# Nanobody variants against a Pseudomonadota heme-binding protein

Target, a heme-binding protein from Pseudomonadota (possibly one domain of it): MATKPVPHQNPYGERISLELAKQIAEAGEVFATKMGWNATICICDDGGHPVLLHRMSNGQFGSVELTLAKAYGATAFRRSTGIFHDDLAAGKFNTFWHLRQEAAIPLEGGYPIIVGGKVIGGIGVSGVGAAGLADGDSQVALAALEVVKGK

Starting nanobody: AVQLQASGGGFVQPGGSLRLSCAASGFRIIYYNMGWFRQAPGKEREFVSAIEVAASETYYADSVKGRFTISRDNSKNTVYLQMNSLRAEDTATYYCAATDGVDVGDPGAQDYWGQGTQVTVSS

Backbone model:
Amino acid sequence: MATKPVPHQNPYGERISLELAKQIAEAGEVFATKMGWNATICICDDGGHPVLLHRMSNGQFGSVELTLAKAYGATAFRRSTGIFHDDLAAGKFNTFWHLRQEAAIPLEGGYPIIVGGKVIGGIGVSGVGAAGLADGDSQVALAALEVVKGK
Amino acid sequence: AVQLQASGGGFVQPGGSLRLSCAASGFRIIYYNMGWFRQAPGKEREFVSAIEVAASETYYADSVKGRFTISRDNSKNTVYLQMNSLRAEDTATYYCAATDGVDVGDPGAQDYWGQGTQVTVSS
């Protein structure tokens, strides 16, 4: 019997359903509403293709493309896009960012969606930084992802 | 400068408890998977526990499952390891570590390491 109590690289799993994507997005919107924030939220599948994008009614539309890119980057590289931001700020991989930033957008707010140890999609959040909060997009994303805890 | 400062170790009798803390500076743990590893004298460093960046999924080595609990507090940029029902074989230097989301249990895959804190379980 092969058990895996020790973490391993998260393989891609079965793509996220629309139903679960809606639950995640709604949780993020509930949290943003409680905080008085206007967020744009995107959920993509395990291929990086959008499943849904919700822009709260008073959200700036400049966030739409950023949010798509964050969901994609977090899924494509199976890590938070905040890491890309920190790498860029530290001067790491400078040529990569100039050539490939659309694949790994260097802005915080993107996270992989992990269920049963497998990446089934990604979330991107934008627009909360306009409220002057450095990690607001990440806070909304992480609040949204509480929906999948334990699944 | 990036730093992971582990603390909370000490001497404890078998069956006792300790809570380890790992405070990060120079980077935000909100973006990283965080983990604890340990190394006893003469042995290789081994995985103890990890907590994923999103949805807070947790992992434990079989030898500590049910006795240790990993947690994180992103607002304090700190990771914790609650160790209960300690045994003599838990004696080791405990290291916290961070990685960007690939092999969380592989010591060779960690991006940042702490200095370690000694835990000694002895009657």

In the starting model, the binder's CDR1 lies against target Tyr111 and helical residues including Ile83, Asp135 and Leu142. CDR2 reaches target Leu145 and Lys149, while CDR3 meets target Gln9 and Arg79. Numbering is sequential along each chain, not an antibody scheme.

All structures are modelled, and binding effects are computed from them rather than measured.

## 1. p.Ile30Val

Binder Ile30, in CDR1, rests on target Leu142 and makes a backbone hydrogen bond to target Tyr111. Variant p.Ile30Val is annotated as sharply lowering predicted affinity and is dropped. It has no reliable docked structure, but the shorter side chain may fall short of Leu142.

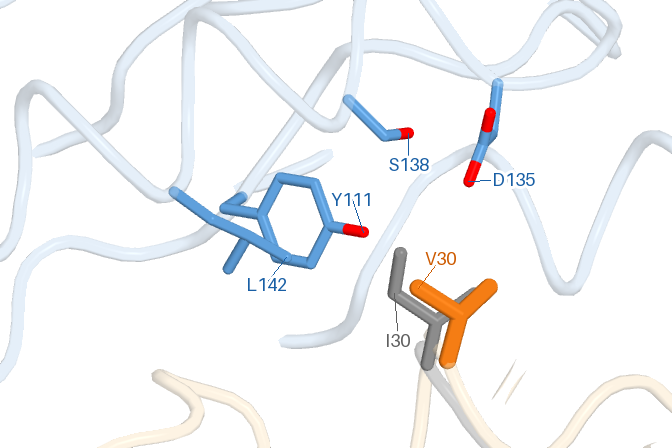
Change p.Ile30Val, with the old side chain gray, the new one orange, and target Tyr111, Asp135, Ser138 and Leu142 blue. Each close-up shows one of several predicted models, with close polar atoms joined by dashes; a bond that most other predictions lack is treated as absent in the text.

## 2. p.Glu52Gly

Binder Glu52, in CDR2, has no persistent target contact. Compared with the current lead, p.Glu52Gly produces roughly equivalent predicted binding and is not kept. Glycine finds no partner either, suggesting that the glutamate side chain is dispensable.

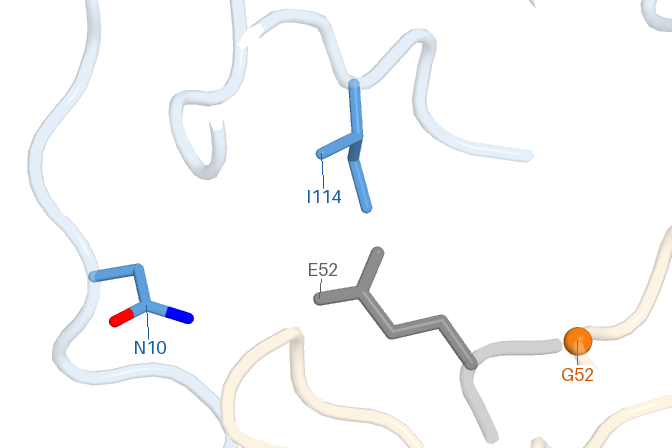
Change p.Glu52Gly with target Asn10 and Ile114.

## 3. p.Ile30Pro/p.Asp103Arg

Binder Ile30 engages target Tyr111 and Leu142, while Asp103 in CDR3 has no steady partner. With p.Ile30Pro/p.Asp103Arg, predicted binding suffers, and the lead stands. The complex cannot be placed with confidence. Proline lacks an amide hydrogen and restricts the backbone, which could disturb the bond to Tyr111, but either change may be responsible.

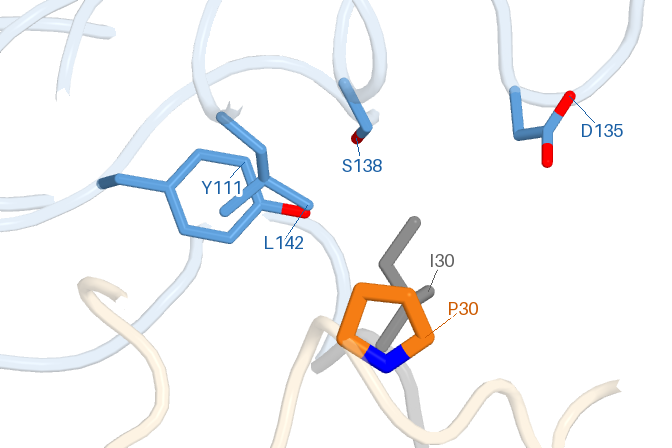
Change p.Ile30Pro with target Tyr111, Asp135, Ser138 and Leu142.

## 4. p.Tyr59Trp

Binder Tyr59, in CDR2, makes no lasting contact. Versus the current lead, p.Tyr59Trp is predicted to be about as good a binder and is set aside. Tryptophan reaches target Val6 in a shifted pose. Binder Tyr32 and Glu57 gain hydrogen bonds to target Asp86 and Asn10, respectively, while binder Tyr31 leaves target Ser80. The rearrangement apparently brings no net benefit.

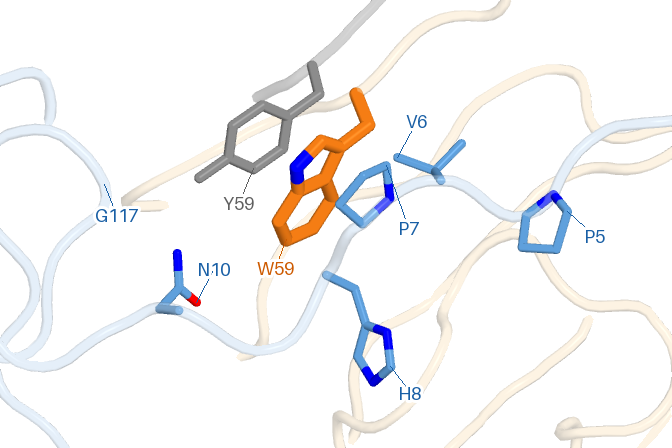
Change p.Tyr59Trp with target Val6, His8, Asn10 and nearby residues.

## 5. p.Tyr31Gly

The binder is altered by p.Tyr31Gly, removing a CDR1 ring that lies against target Ser80, Gly82, Ile83, Asp86 and Glu108. Its predicted grip is thereby greatly loosened, and tyrosine stays. No dependable pose emerges. Glycine probably leaves this broad patch uncovered and makes the loop more flexible.

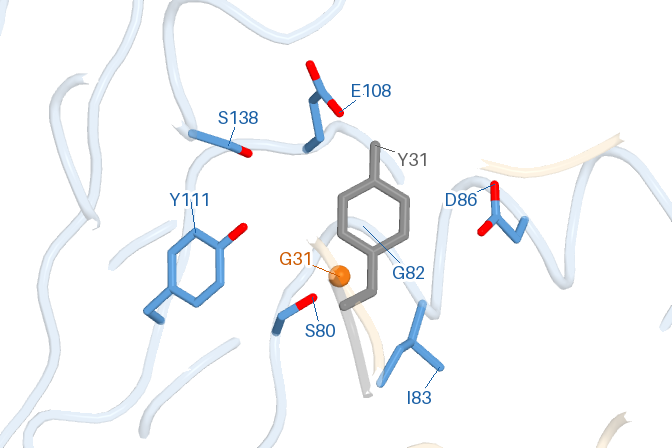
Change p.Tyr31Gly with target residues including Ser80, Gly82, Ile83, Asp86 and Glu108.

## 6. p.Ala55Glu

Binder Ala55, in CDR2, touches target Lys149. Variant p.Ala55Glu is annotated as roughly preserving predicted affinity and is not adopted. Glutamate forms a salt bridge with Lys149, but the pose moves and, despite other new contacts, binder Tyr31 loses target Ser80 and Ile83. The gains and losses may cancel.

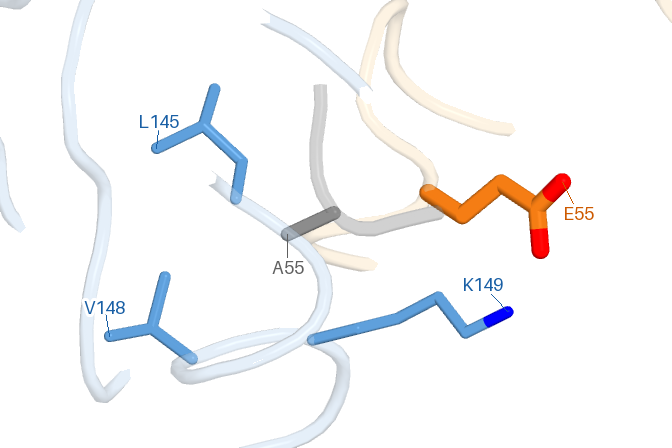
Change p.Ala55Glu with target Leu145, Val148 and Lys149.

## 7. p.Glu52Phe

Binder Glu52 has no regular partner on the target. Compared with the current lead, p.Glu52Phe produces looser predicted binding and is discarded. Its placement is uncertain. Since glycine is tolerated here, crowding by the ring is a likelier cause than loss of the charge.

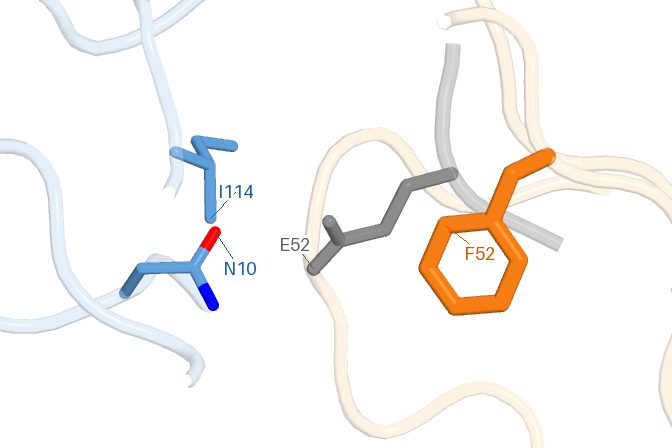
Change p.Glu52Phe with target Asn10 and Ile114.

## 8. p.Gly101Asn

Binder Gly101, in CDR3, only grazes target Asn10. With p.Gly101Asn, predicted binding improves greatly, and this variant becomes the current lead. Asparagine settles against target His8. Binder Asp100 and Val102 gain backbone hydrogen bonds to Asn10, and Val102 also meets target Ile114. Replacing a flexible glycine plausibly steadies CDR3 in a shape that suits the target's N-terminal loop.

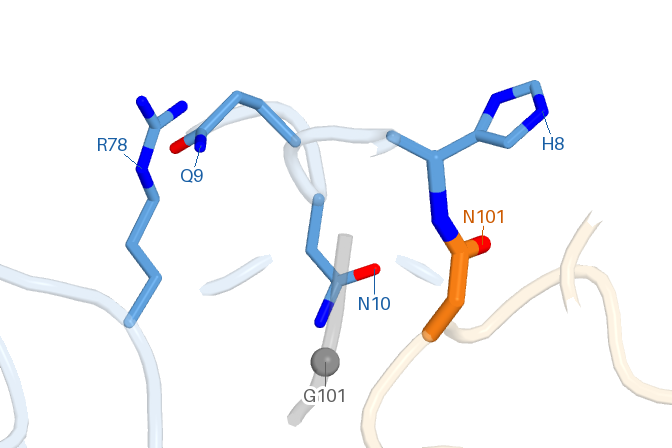
Change p.Gly101Asn with target His8, Gln9, Asn10 and Arg78.

## 9. p.Ile30Met/p.Asn101Ser

Binder Ile30 now touches target Asp135, Ser138 and Leu142 and bonds to Tyr111, while binder Asn101 touches target His8. Versus the current lead, p.Ile30Met/p.Asn101Ser is predicted to be the stronger binder, and both changes carry forward. Methionine keeps the same partners, and serine only brushes target Asn10. The flexible methionine may fit the helix more closely, but the contacts do not explain the gain, and neither change can be credited alone.

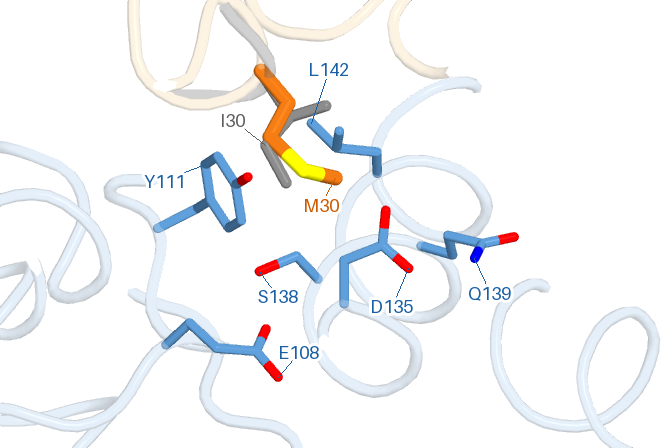
Change p.Ile30Met with target residues including Tyr111, Asp135, Ser138 and Leu142.

## 10. p.Asp103Gly/p.Gly108Tyr

In the binder's CDR3, Asp103 has no stable contact and Gly108 skims target Lys4. The binder is altered by p.Asp103Gly/p.Gly108Tyr. Its predicted grip is thereby loosened, so neither is kept. Neither new residue holds the target steadily. Although contacts with target Ile83 and His8 appear, binder Asp100 and Val102 lose their backbone bonds to target Asn10, and Val102 leaves target Ile114. A reshaped loop is the likely cause.

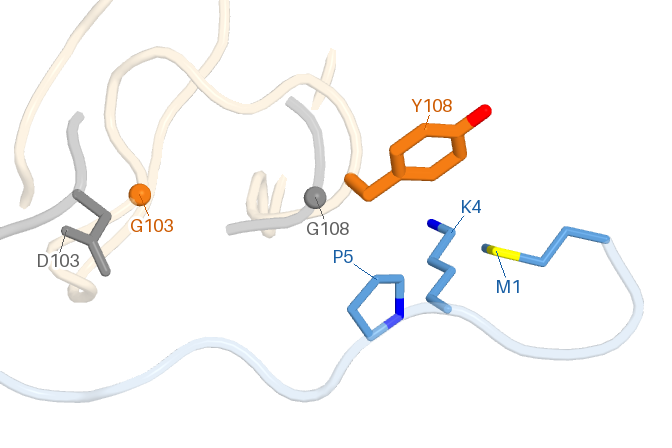
Changes p.Asp103Gly/p.Gly108Tyr with target Met1, Lys4 and Pro5.

## 11. p.Gly108Arg

Binder Gly108 sits just within reach of target Lys4. Variant p.Gly108Arg is annotated as leaving predicted affinity about the same, and the lead stands. Arginine makes only glancing contact with target Lys4 and Pro5, probably too peripheral to matter.

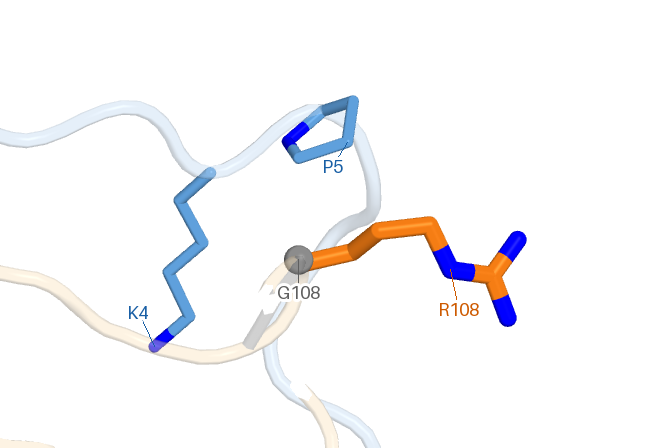
Change p.Gly108Arg with target Lys4 and Pro5.

## 12. p.Met30Trp

Binder Met30 lies against target Asp135, Ser138 and Leu142, with its backbone bonded to Tyr111. Compared with the current lead, p.Met30Trp produces far looser predicted binding, and methionine stays. Tryptophan retains most partners and adds a hydrogen bond to Asp135, but loses Ser138. Together with the valine result, this suggests a site sensitive to size and shape, where a rigid indole fits poorly.

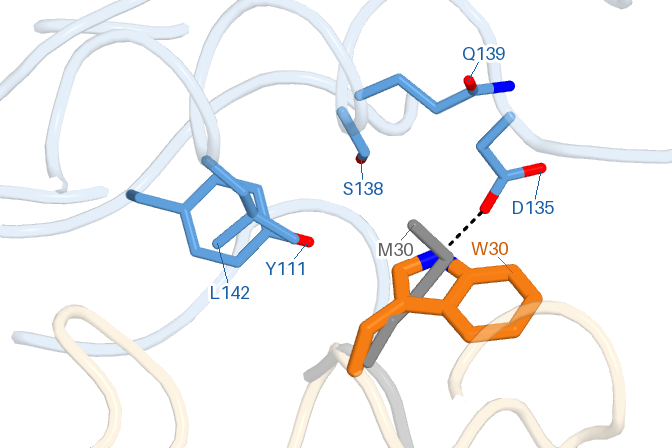
Change p.Met30Trp with target Tyr111, Asp135, Ser138, Gln139 and Leu142.

## 13. p.Tyr31Asn

Binder Tyr31 covers target Ser80, Gly82, Ile83 and Glu108 in the current lead. With p.Tyr31Asn, predicted binding suffers severely, and the change is rejected. Asparagine hydrogen-bonds to target Ser80, Glu108 and Tyr111 but loses Ile83, and CDR3 loses its backbone bonds to target Asn10. As with glycine, the missing ring is the likely problem. New polar bonds, which cost desolvation, seem unable to replace its broad packing.

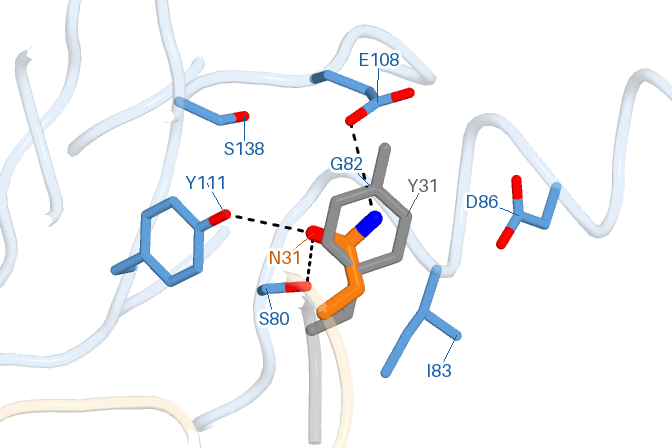
Change p.Tyr31Asn with target residues including Ser80, Ile83, Glu108 and Tyr111.

## 14. p.Ala55Pro

Binder Ala55 now contacts target Val148 and Lys149. Versus the current lead, p.Ala55Pro is predicted to be the stronger binder and takes its place. Proline keeps both contacts and adds target Glu146, to which binder Ser56 gains a backbone hydrogen bond. Unlike glutamate, the compact ring may fix the CDR2 turn against the end of the target helix.

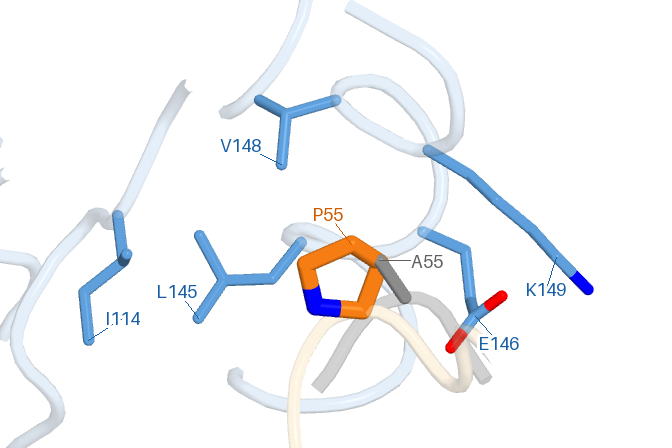
Change p.Ala55Pro with target Ile114, Leu145, Glu146, Val148 and Lys149.

## 15. p.Glu57Ile

Binder Glu57, in CDR2, leans on target Lys149 and hydrogen-bonds to the backbone of target Gly150. The binder is altered by p.Glu57Ile. Its predicted grip stays much as it was, so glutamate is retained. Isoleucine keeps the Lys149 contact without the hydrogen bond, suggesting that this bond contributes little.

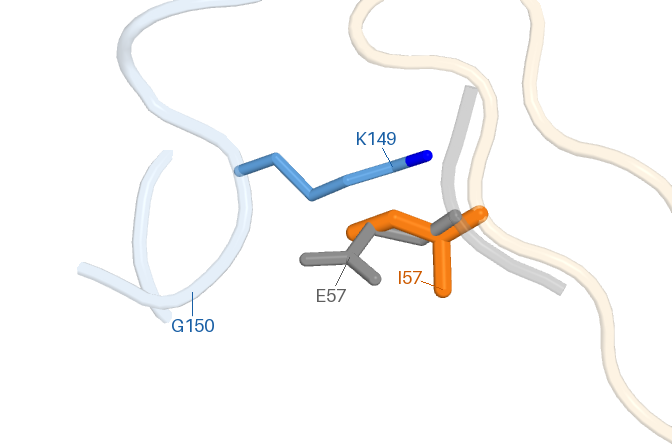
Change p.Glu57Ile with target Lys149 and Gly150.

## Final design and what the predictions favor

The best design overall: AVQLQASGGGFVQPGGSLRLSCAASGFRIMYYNMGWFRQAPGKEREFVSAIEVAPSETYYADSVKGRFTISRDNSKNTVYLQMNSLRAEDTATYYCAATDSVDVGDPGAQDYWGQGTQVTVSS

It differs from the start by p.Ile30Met/p.Ala55Pro/p.Gly101Ser. It is predicted to bind far better, with a confidently modelled interface.

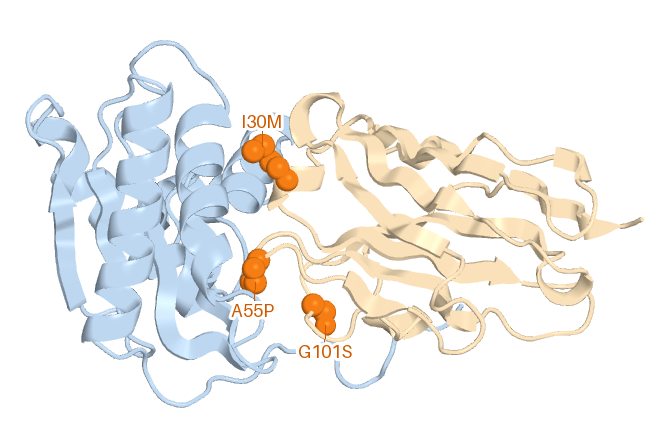
The final complex, with the target pale blue, the binder pale orange, and side chains that differ from the start as orange spheres.

In CDR1, the predictions favor an aromatic Tyr31 over target Gly82 and Ile83. Beside it, position 30 suits a medium-sized hydrophobic residue, methionine or isoleucine, that reaches target Leu142 and keeps the backbone bond to target Tyr111.

In CDR2, they favor proline at 55 against target Glu146, Val148 and Lys149. In CDR3, they favor a small polar residue at 101, with the neighbouring backbone bonded to target Asn10. Asparagine is supported on its own, and serine only alongside Met30. The final model also keeps salt bridges from binder Arg28 to target Asp135 and from binder Asp100 to target Arg79, though no variant tests them directly.

The predictions disfavor valine or tryptophan at binder position 30, loss of the ring at 31, phenylalanine at 52, and CDR3 changes that give up the Asn10 bonds. The single changes tried at 57, 59 and 108 make little difference. Overall, close fit and well-placed loops appear to count for more than added side-chain hydrogen bonds or salt bridges.